Designing a minibinder against a GCN5 family acetyltransferase

The binder covers a patch of a GCN5 family acetyltransferase from Actinomycetes where several strands are bordered by helices and loops. Much of this surface is nonpolar, with hydroxyl groups and charged side chains among the hydrophobic ones.

Target sequence: MNELGEILRGAATGAFPAVDGGWERIPMWRDGVEGVVAFTGHAFLAVGADASDADIDALGADGFGGASNPRLVSALAGRGWIDALDLVLVARGAGGEPALQPRSDLRNHPRAEHATSVRSEVRTFGYAAHDDHTLVTLSSGLAGLPEIGIETDPAHAHSGTEVVRRALTLVPEGEVVVAACAPGNARAVRAFLGAGFEPVASVQLWRPDRA

Starting binder, 71 residues: GIDPKEFKKWLKDDLEDLKENPKLKEDAKEFDKILDSLDINSPTYFDDILEKIKGLPYSMKQLVETYLYFN

Co-folded model of the target and the binder:
Amino acid sequence: MNELGEILRGAATGAFPAVDGGWERIPMWRDGVEGVVAFTGHAFLAVGADASDADIDALGADGFGGASNPRLVSALAGRGWIDALDLVLVARGAGGEPALQPRSDLRNHPRAEHATSVRSEVRTFGYAAHDDHTLVTLSSGLAGLPEIGIETDPAHAHSGTEVVRRALTLVPEGEVVVAACAPGNARAVRAFLGAGFEPVASVQLWRPDRA
Amino acid sequence: GIDPKEFKKWLKDDLEDLKENPKLKEDAKEFDKILDSLDINSPTYFDDILEKIKGLPYSMKQLVETYLYFN
């Protein structure tokens, strides 16, 4: 568990970074993936050593939005792929009897493949084996923490809140779990909020391709 | 730039779910009242939101800040 993982665990209990307007470098938690995790008044940057702290400062990094600035992110990503900016939410696992089934047949679903591109140990879950309308991913995600993702079909969707509640049974009771979803994905945001997740930060990830 | 009316709608929708969370229910109600009290046509509308919610839980400040960064 790296420093960011401990900070996110603290956030689940109401402990947050000091509001100092600063930023700090943290270890990358996934090979080839860089990112910014921004708390109120303090930002963490997982960036390779070829980008110096002075270079990052010159790009305007700070804890009041500068570290999330699109120009900064674009400069650090170079020609690389940049993911969407996401809201980071935390909750605790419910444990108990799993309320979703393993669905390894969905491992190659495009939404599961996206999760694999930025997270590790991605496992896929759902309802009955022939129900392709709901997919839950559980992974070693942000900062190496358990991370839940959901995908539902609006035309055939189960309650998003109920899907998330079932997904929480897949995480040991009391264990901190993260979710990340784009603010424009209102259905997902509301599903997580309704299931008791709490916003704590923002995140944006990229695969750098610096010349 | 997000339209302040659309931004307010996003927050109001999220607050309805937060009111169902026993831990955050009362603070979500207070946030809802703050949004109703602010002049949406103010040139400082987004700053006014952040200033008025300083005393509310961290999760509500982060929700606003992330939405602002997104746009």

Binder helix 4 lies against the target's strand residues Phe39, Leu87 and Glu198 to Ser202, and reaches loops at Thr40, Pro183 and Gly184. Binder helix 1 meets the target helix bearing Arg190 and Leu193. All complexes here are computed models, and all outcomes are predictions rather than measurements. Each step mutates the running best binder, initially the starting design, and is compared with it.

1. Serine in place of Gln62, with threonine in place of Phe70, is predicted to be severely damaging. Gln62 hydrogen-bonds to target Thr40 and rests on Pro199, Val200 and Ala201, while binder Phe70 covers target Pro183 and Gly184. The variant cannot be placed reliably. Smaller side chains may leave both patches underfilled, but their effects cannot be separated.

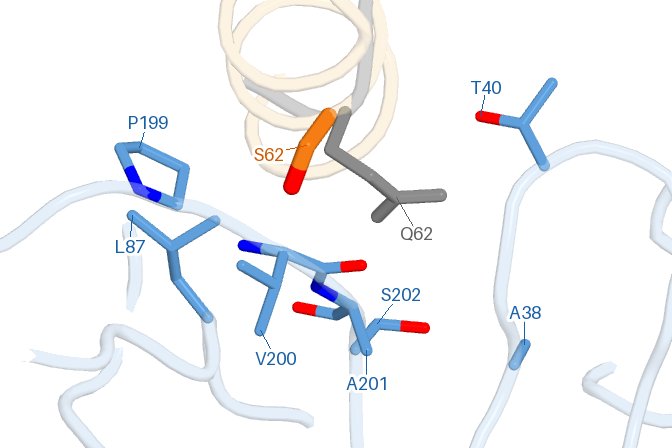
Serine (orange) in place of Gln62 (gray), with target residues in blue, including Thr40, Pro199 and Val200. Only one of the repeated predictions is pictured each time, with dashes for its possible hydrogen bonds; the text counts only contacts that most of the models share.

2. Tyrosine in place of Gln62 is predicted to impair binding greatly. No dependable binding mode emerges, so the new contacts are unknown. A long, rigid aromatic side chain probably fits poorly where glutamine sits, between target Thr40 and the Val200 strand.

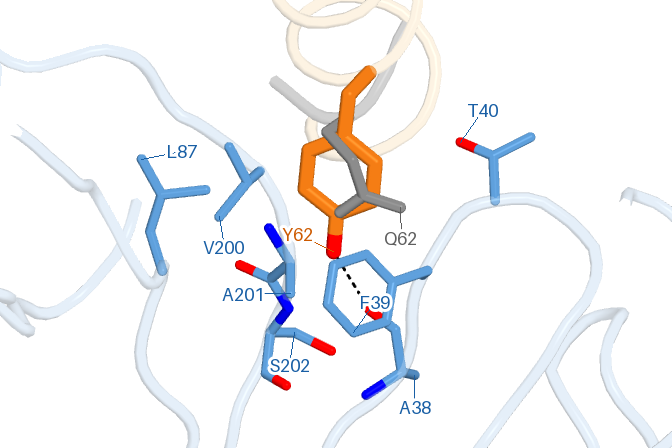
Tyrosine in place of Gln62, near target Phe39, Thr40 and Val200.

3. Isoleucine in place of Tyr58, with arginine in place of Glu65, is predicted to destabilize the complex strongly. Both original helix 4 residues hydrogen-bond to target Thr40, the tyrosine through the target's backbone. Losing those bonds could matter, but the variant's position is uncertain, and this step isolates neither mutation.

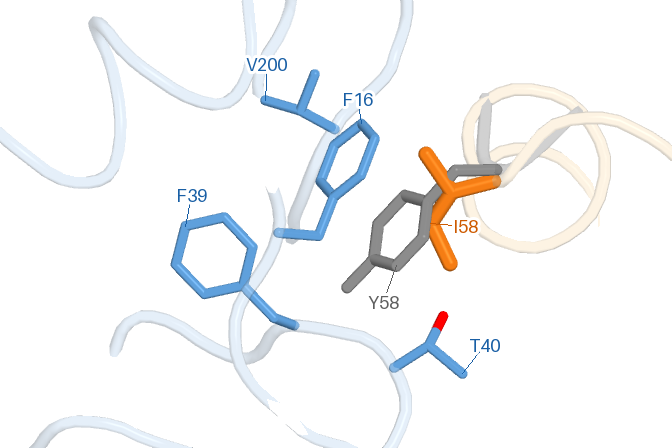
Isoleucine in place of Tyr58, near target Phe16, Phe39, Thr40 and Val200.

4. Glutamate in place of Tyr58 is predicted to be deleterious. The tyrosine lies against target Phe16, Phe39, Thr40 and Val200, whereas the variant has no well-defined placement. Stripping water from a carboxylate beside this largely hydrophobic patch is a plausible cost.

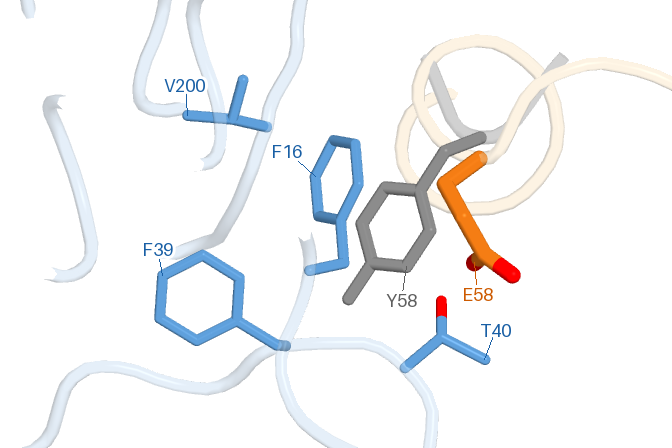
Glutamate in place of Tyr58, near target Phe16, Phe39, Thr40 and Val200.

5. Glutamine in place of Tyr58 is predicted to improve binding, and the variant becomes the running best. Of the tyrosine's partners, glutamine keeps only target Phe16. Elsewhere, binder Gln62 gains a hydrogen bond to the backbone of target Thr40, and binder Leu63 leaves target Leu87. A slimmer side chain may let helix 4 settle differently, without the charge that glutamate brings.

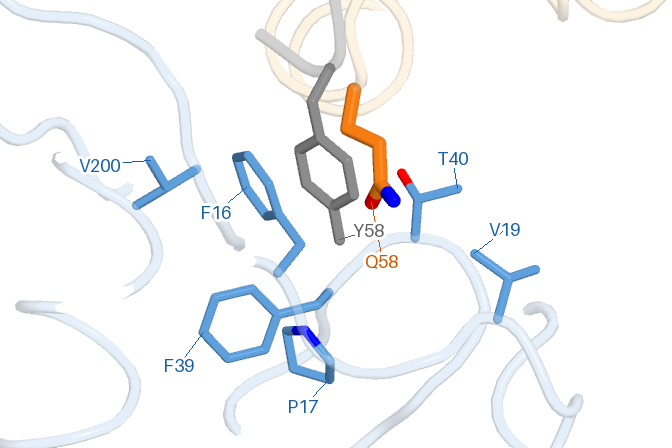
Glutamine in place of Tyr58, with target Phe16, Phe39 and Thr40.

6. Lysine in place of Leu63 is predicted to be highly deleterious. This helix 4 leucine sits against target Pro199, and the lysine variant finds no convincing position. The proline ring offers nothing to pair with a charge, which probably explains the preference.

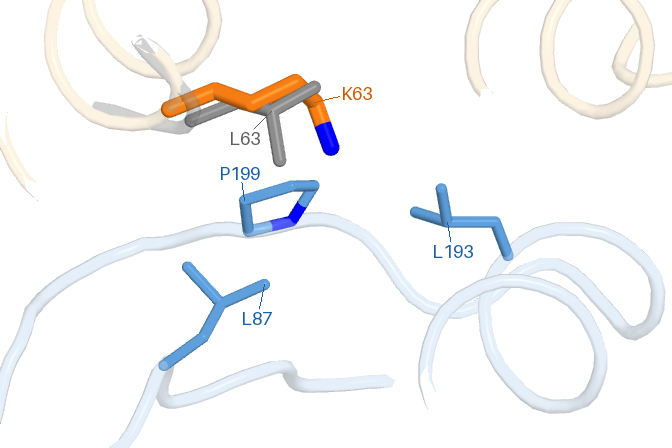
Lysine in place of Leu63, near target Leu87, Leu193 and Pro199.

7. In helix 1, tryptophan in place of Asp13 and arginine in place of Asp14 are together predicted to impair binding severely. Asp13 contacts target Arg190, with a hydrogen bond involving backbone, and binder Asp14 touches target Leu193. The variant's contacts cannot be trusted. Added bulk or lost negative charge near the target's arginine could be responsible.

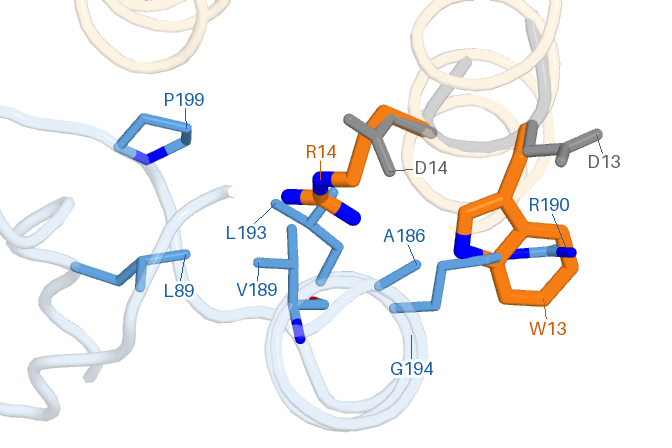
Tryptophan in place of Asp13 and arginine in place of Asp14, near target Arg190 and Leu193.

8. Lysine in place of Leu24, in helix 2, is predicted to be very damaging. Leucine rests against target Glu198, which already forms a salt bridge with binder Lys23. Another lysine might look complementary, yet no reliable complex results. Leucine's hydrophobic bulk may help hold this part of the binder in shape.

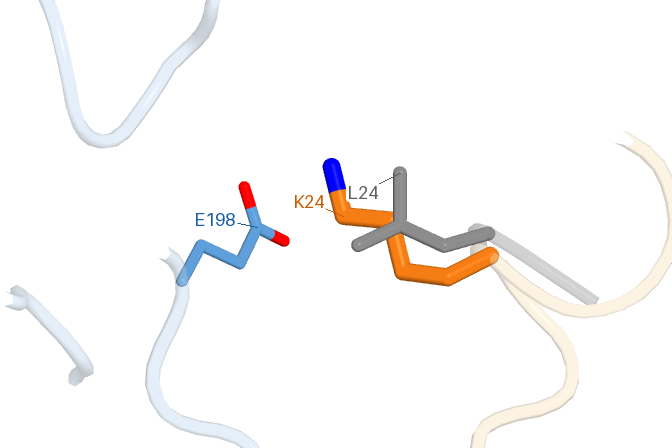
Lysine in place of Leu24, beside target Glu198.

9. Leucine in place of Phe7, with isoleucine in place of Gln62, is predicted to be beneficial, and both are carried forward. Position 7, in helix 1, has no consistent target contact before or after. Ile62 gives up glutamine's hydrogen bonds to target Ala38 and Thr40 but nestles among Phe39, Thr40, Pro199, Val200 and Ala201. Binder Thr66 now reaches target Pro183, while binder Asp13 loses its hydrogen bond to target Arg190. Hydrophobic filling is a plausible explanation, though neither mutation is tested alone.

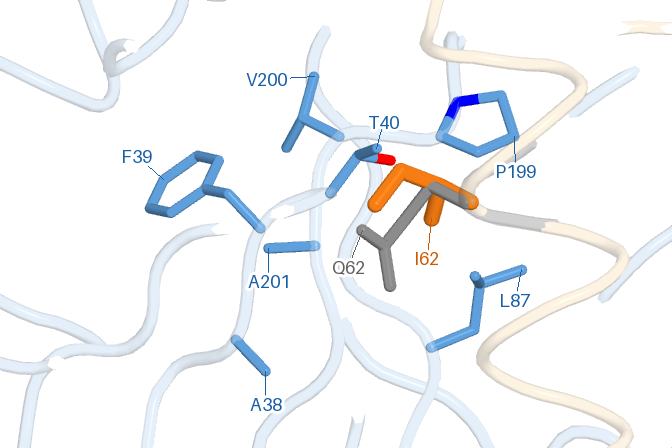
Isoleucine in place of Gln62, among target Phe39, Thr40, Pro199, Val200 and Ala201.

10. Glutamate in place of Asn21, in a binder loop, is predicted to be neutral and is not kept. Asparagine only grazes target Gly196 and Glu198. The binder shifts, and glutamate forms a salt bridge with target Arg190 and touches Leu193. Other contacts form too, but binder Trp10, Asp14 and Asp17 lose their packing against target Gly184, Leu193 and Arg190, respectively, so gains and losses may cancel.

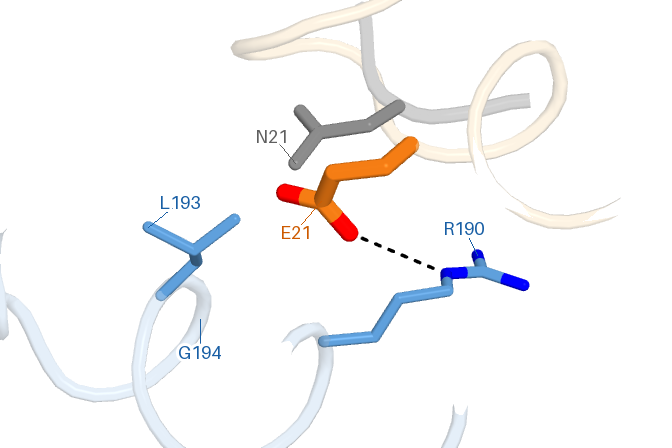
Glutamate in place of Asn21, with target Arg190, Leu193 and Gly194.

11. Histidine in place of Ile62 is predicted to destabilize the complex greatly. Histidine hydrogen-bonds to target Thr40 and the backbone of Ala201 and Ser202, but loses isoleucine's packing against Phe39, Thr40 and Pro199. Polar groups must shed water to form such bonds, and here the exchange apparently cannot repay a lost nonpolar fit.

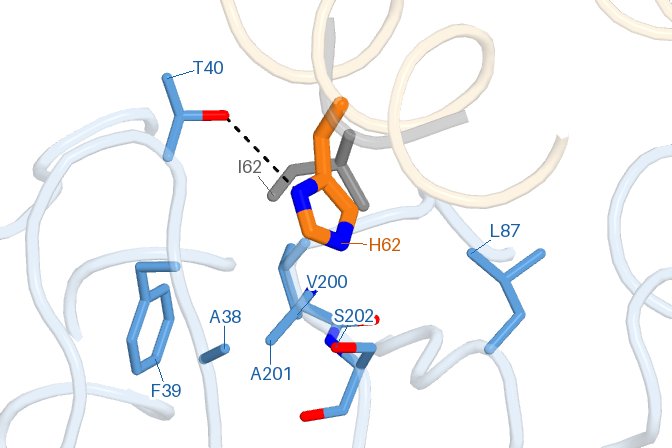
Histidine in place of Ile62, near target Thr40, Val200, Ala201 and Ser202.

12. Arginine in place of Glu65, now on its own, is predicted to be strongly deleterious. Arginine still touches target Thr40 but lacks glutamate's hydrogen bond to it, and a new bond from binder Ser59 to the backbone of target Pro199 does not compensate. The threonine seems to favor an acceptor here, a role that arginine's side chain cannot fill.

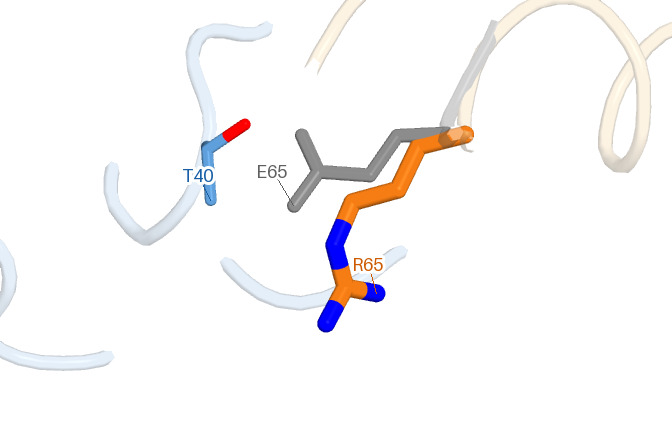
Arginine in place of Glu65, beside target Thr40.

13. Lysine in place of Tyr69 is predicted to stabilize the complex and joins the running best. Near the end of helix 4, tyrosine contacts target Gly65 and Ser68 and hydrogen-bonds to the glycine's backbone. Lysine instead bonds to target Ser68 and Ser202. A flexible donor appears well suited to bridging these serines.

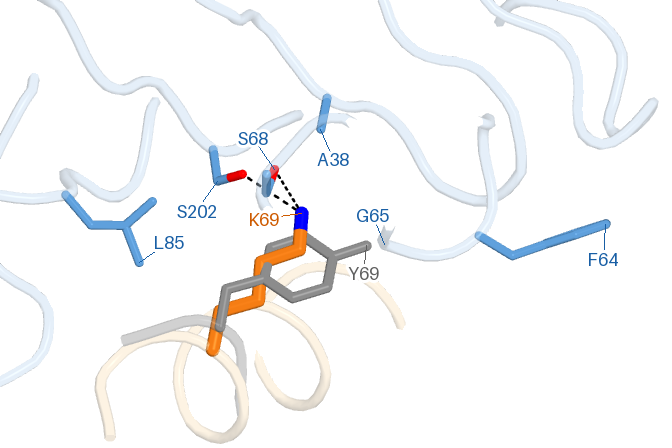
Lysine in place of Tyr69, near target Gly65, Ser68 and Ser202.

14. Glycine in place of Asp17 is predicted to be tolerated, with no clear gain, so aspartate stays. The salt bridge from this helix 1 position to target Arg190 disappears, and glycine merely brushes Arg190, Leu193 and Gly194. Binder Glu16 and Glu20 pick up contacts with target Arg190 and Gly194, respectively, perhaps offsetting the loss.

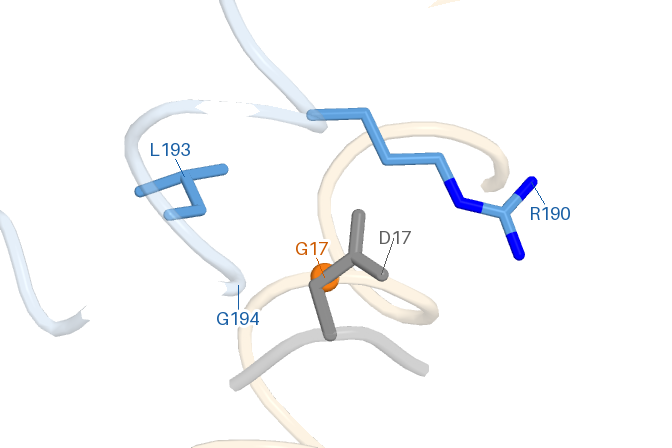
Glycine in place of Asp17, near target Arg190, Leu193 and Gly194.

15. Leucine in place of Tyr67, in helix 4, is predicted to impair binding. Both side chains meet target Pro183, and binder Lys69 even gains a contact with target Leu85, so the contacts do not explain the result. An aromatic face may simply suit the proline ring better.

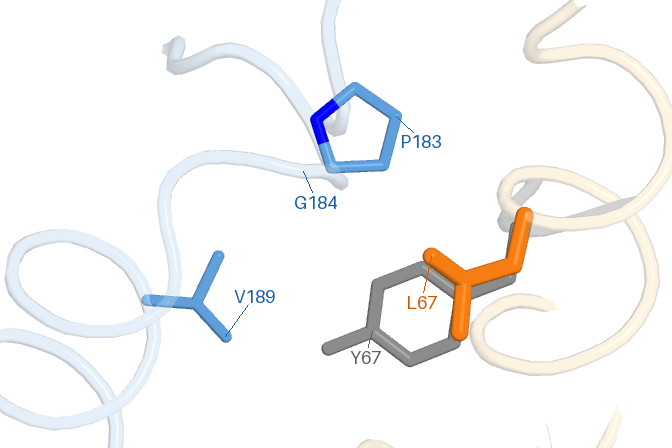
Leucine in place of Tyr67, near target Pro183, Gly184 and Val189.

16. Glycine in place of Leu63 is predicted to be severely damaging. The side chain that covers target Pro199 is gone, and the binder's placement becomes uncertain. Glycine also tends to loosen helices. Together with the lysine result, this suggests a need for hydrophobic bulk here.

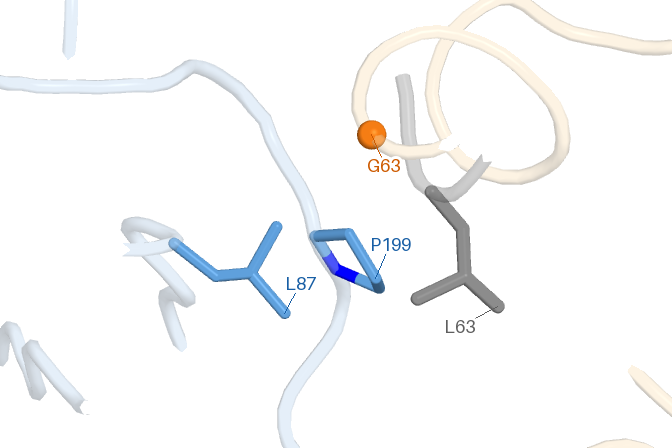
Glycine in place of Leu63, near target Leu87 and Pro199.

The best design overall comes from step 13. It carries Leu7, Gln58, Ile62 and Lys69, has a confidently modelled interface, and is predicted to bind far better than the start.

Final binder: GIDPKELKKWLKDDLEDLKENPKLKEDAKEFDKILDSLDINSPTYFDDILEKIKGLPQSMKILVETYLKFN

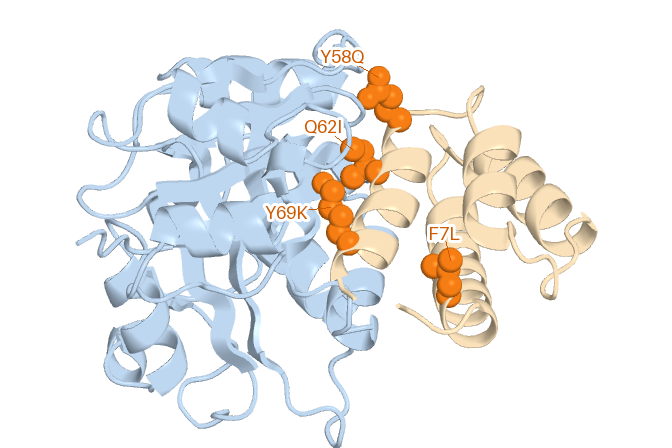
The whole final complex, with the target pale blue, the binder pale orange and the side chains that differ from the start as orange spheres.

The predictions favor an interface carried by binder helix 4. At its center they prefer nonpolar side chains, with Ile62 between target Phe39 and the Val200 strand, and binder Leu63 over target Pro199. Binder Tyr67 does better than leucine against target Pro183, alongside binder Phe70, which is never varied alone. Around this core they favor matched polar groups: a neutral glutamine at 58, an acceptor at 65 for target Thr40, and a flexible donor at 69 for target Ser68 and Ser202.

Outside that helix, the predictions support keeping binder Leu24 and the Asp13 and Asp14 pair, while adding or removing a salt bridge to target Arg190 changes little. They disfavor tyrosine or histidine at binder position 62, glutamate at 58, lysine at 24 or 63, glycine at 63 and arginine at 65. At the center of this site, extra hydrogen bonds are predicted to be a poor trade for close hydrophobic packing.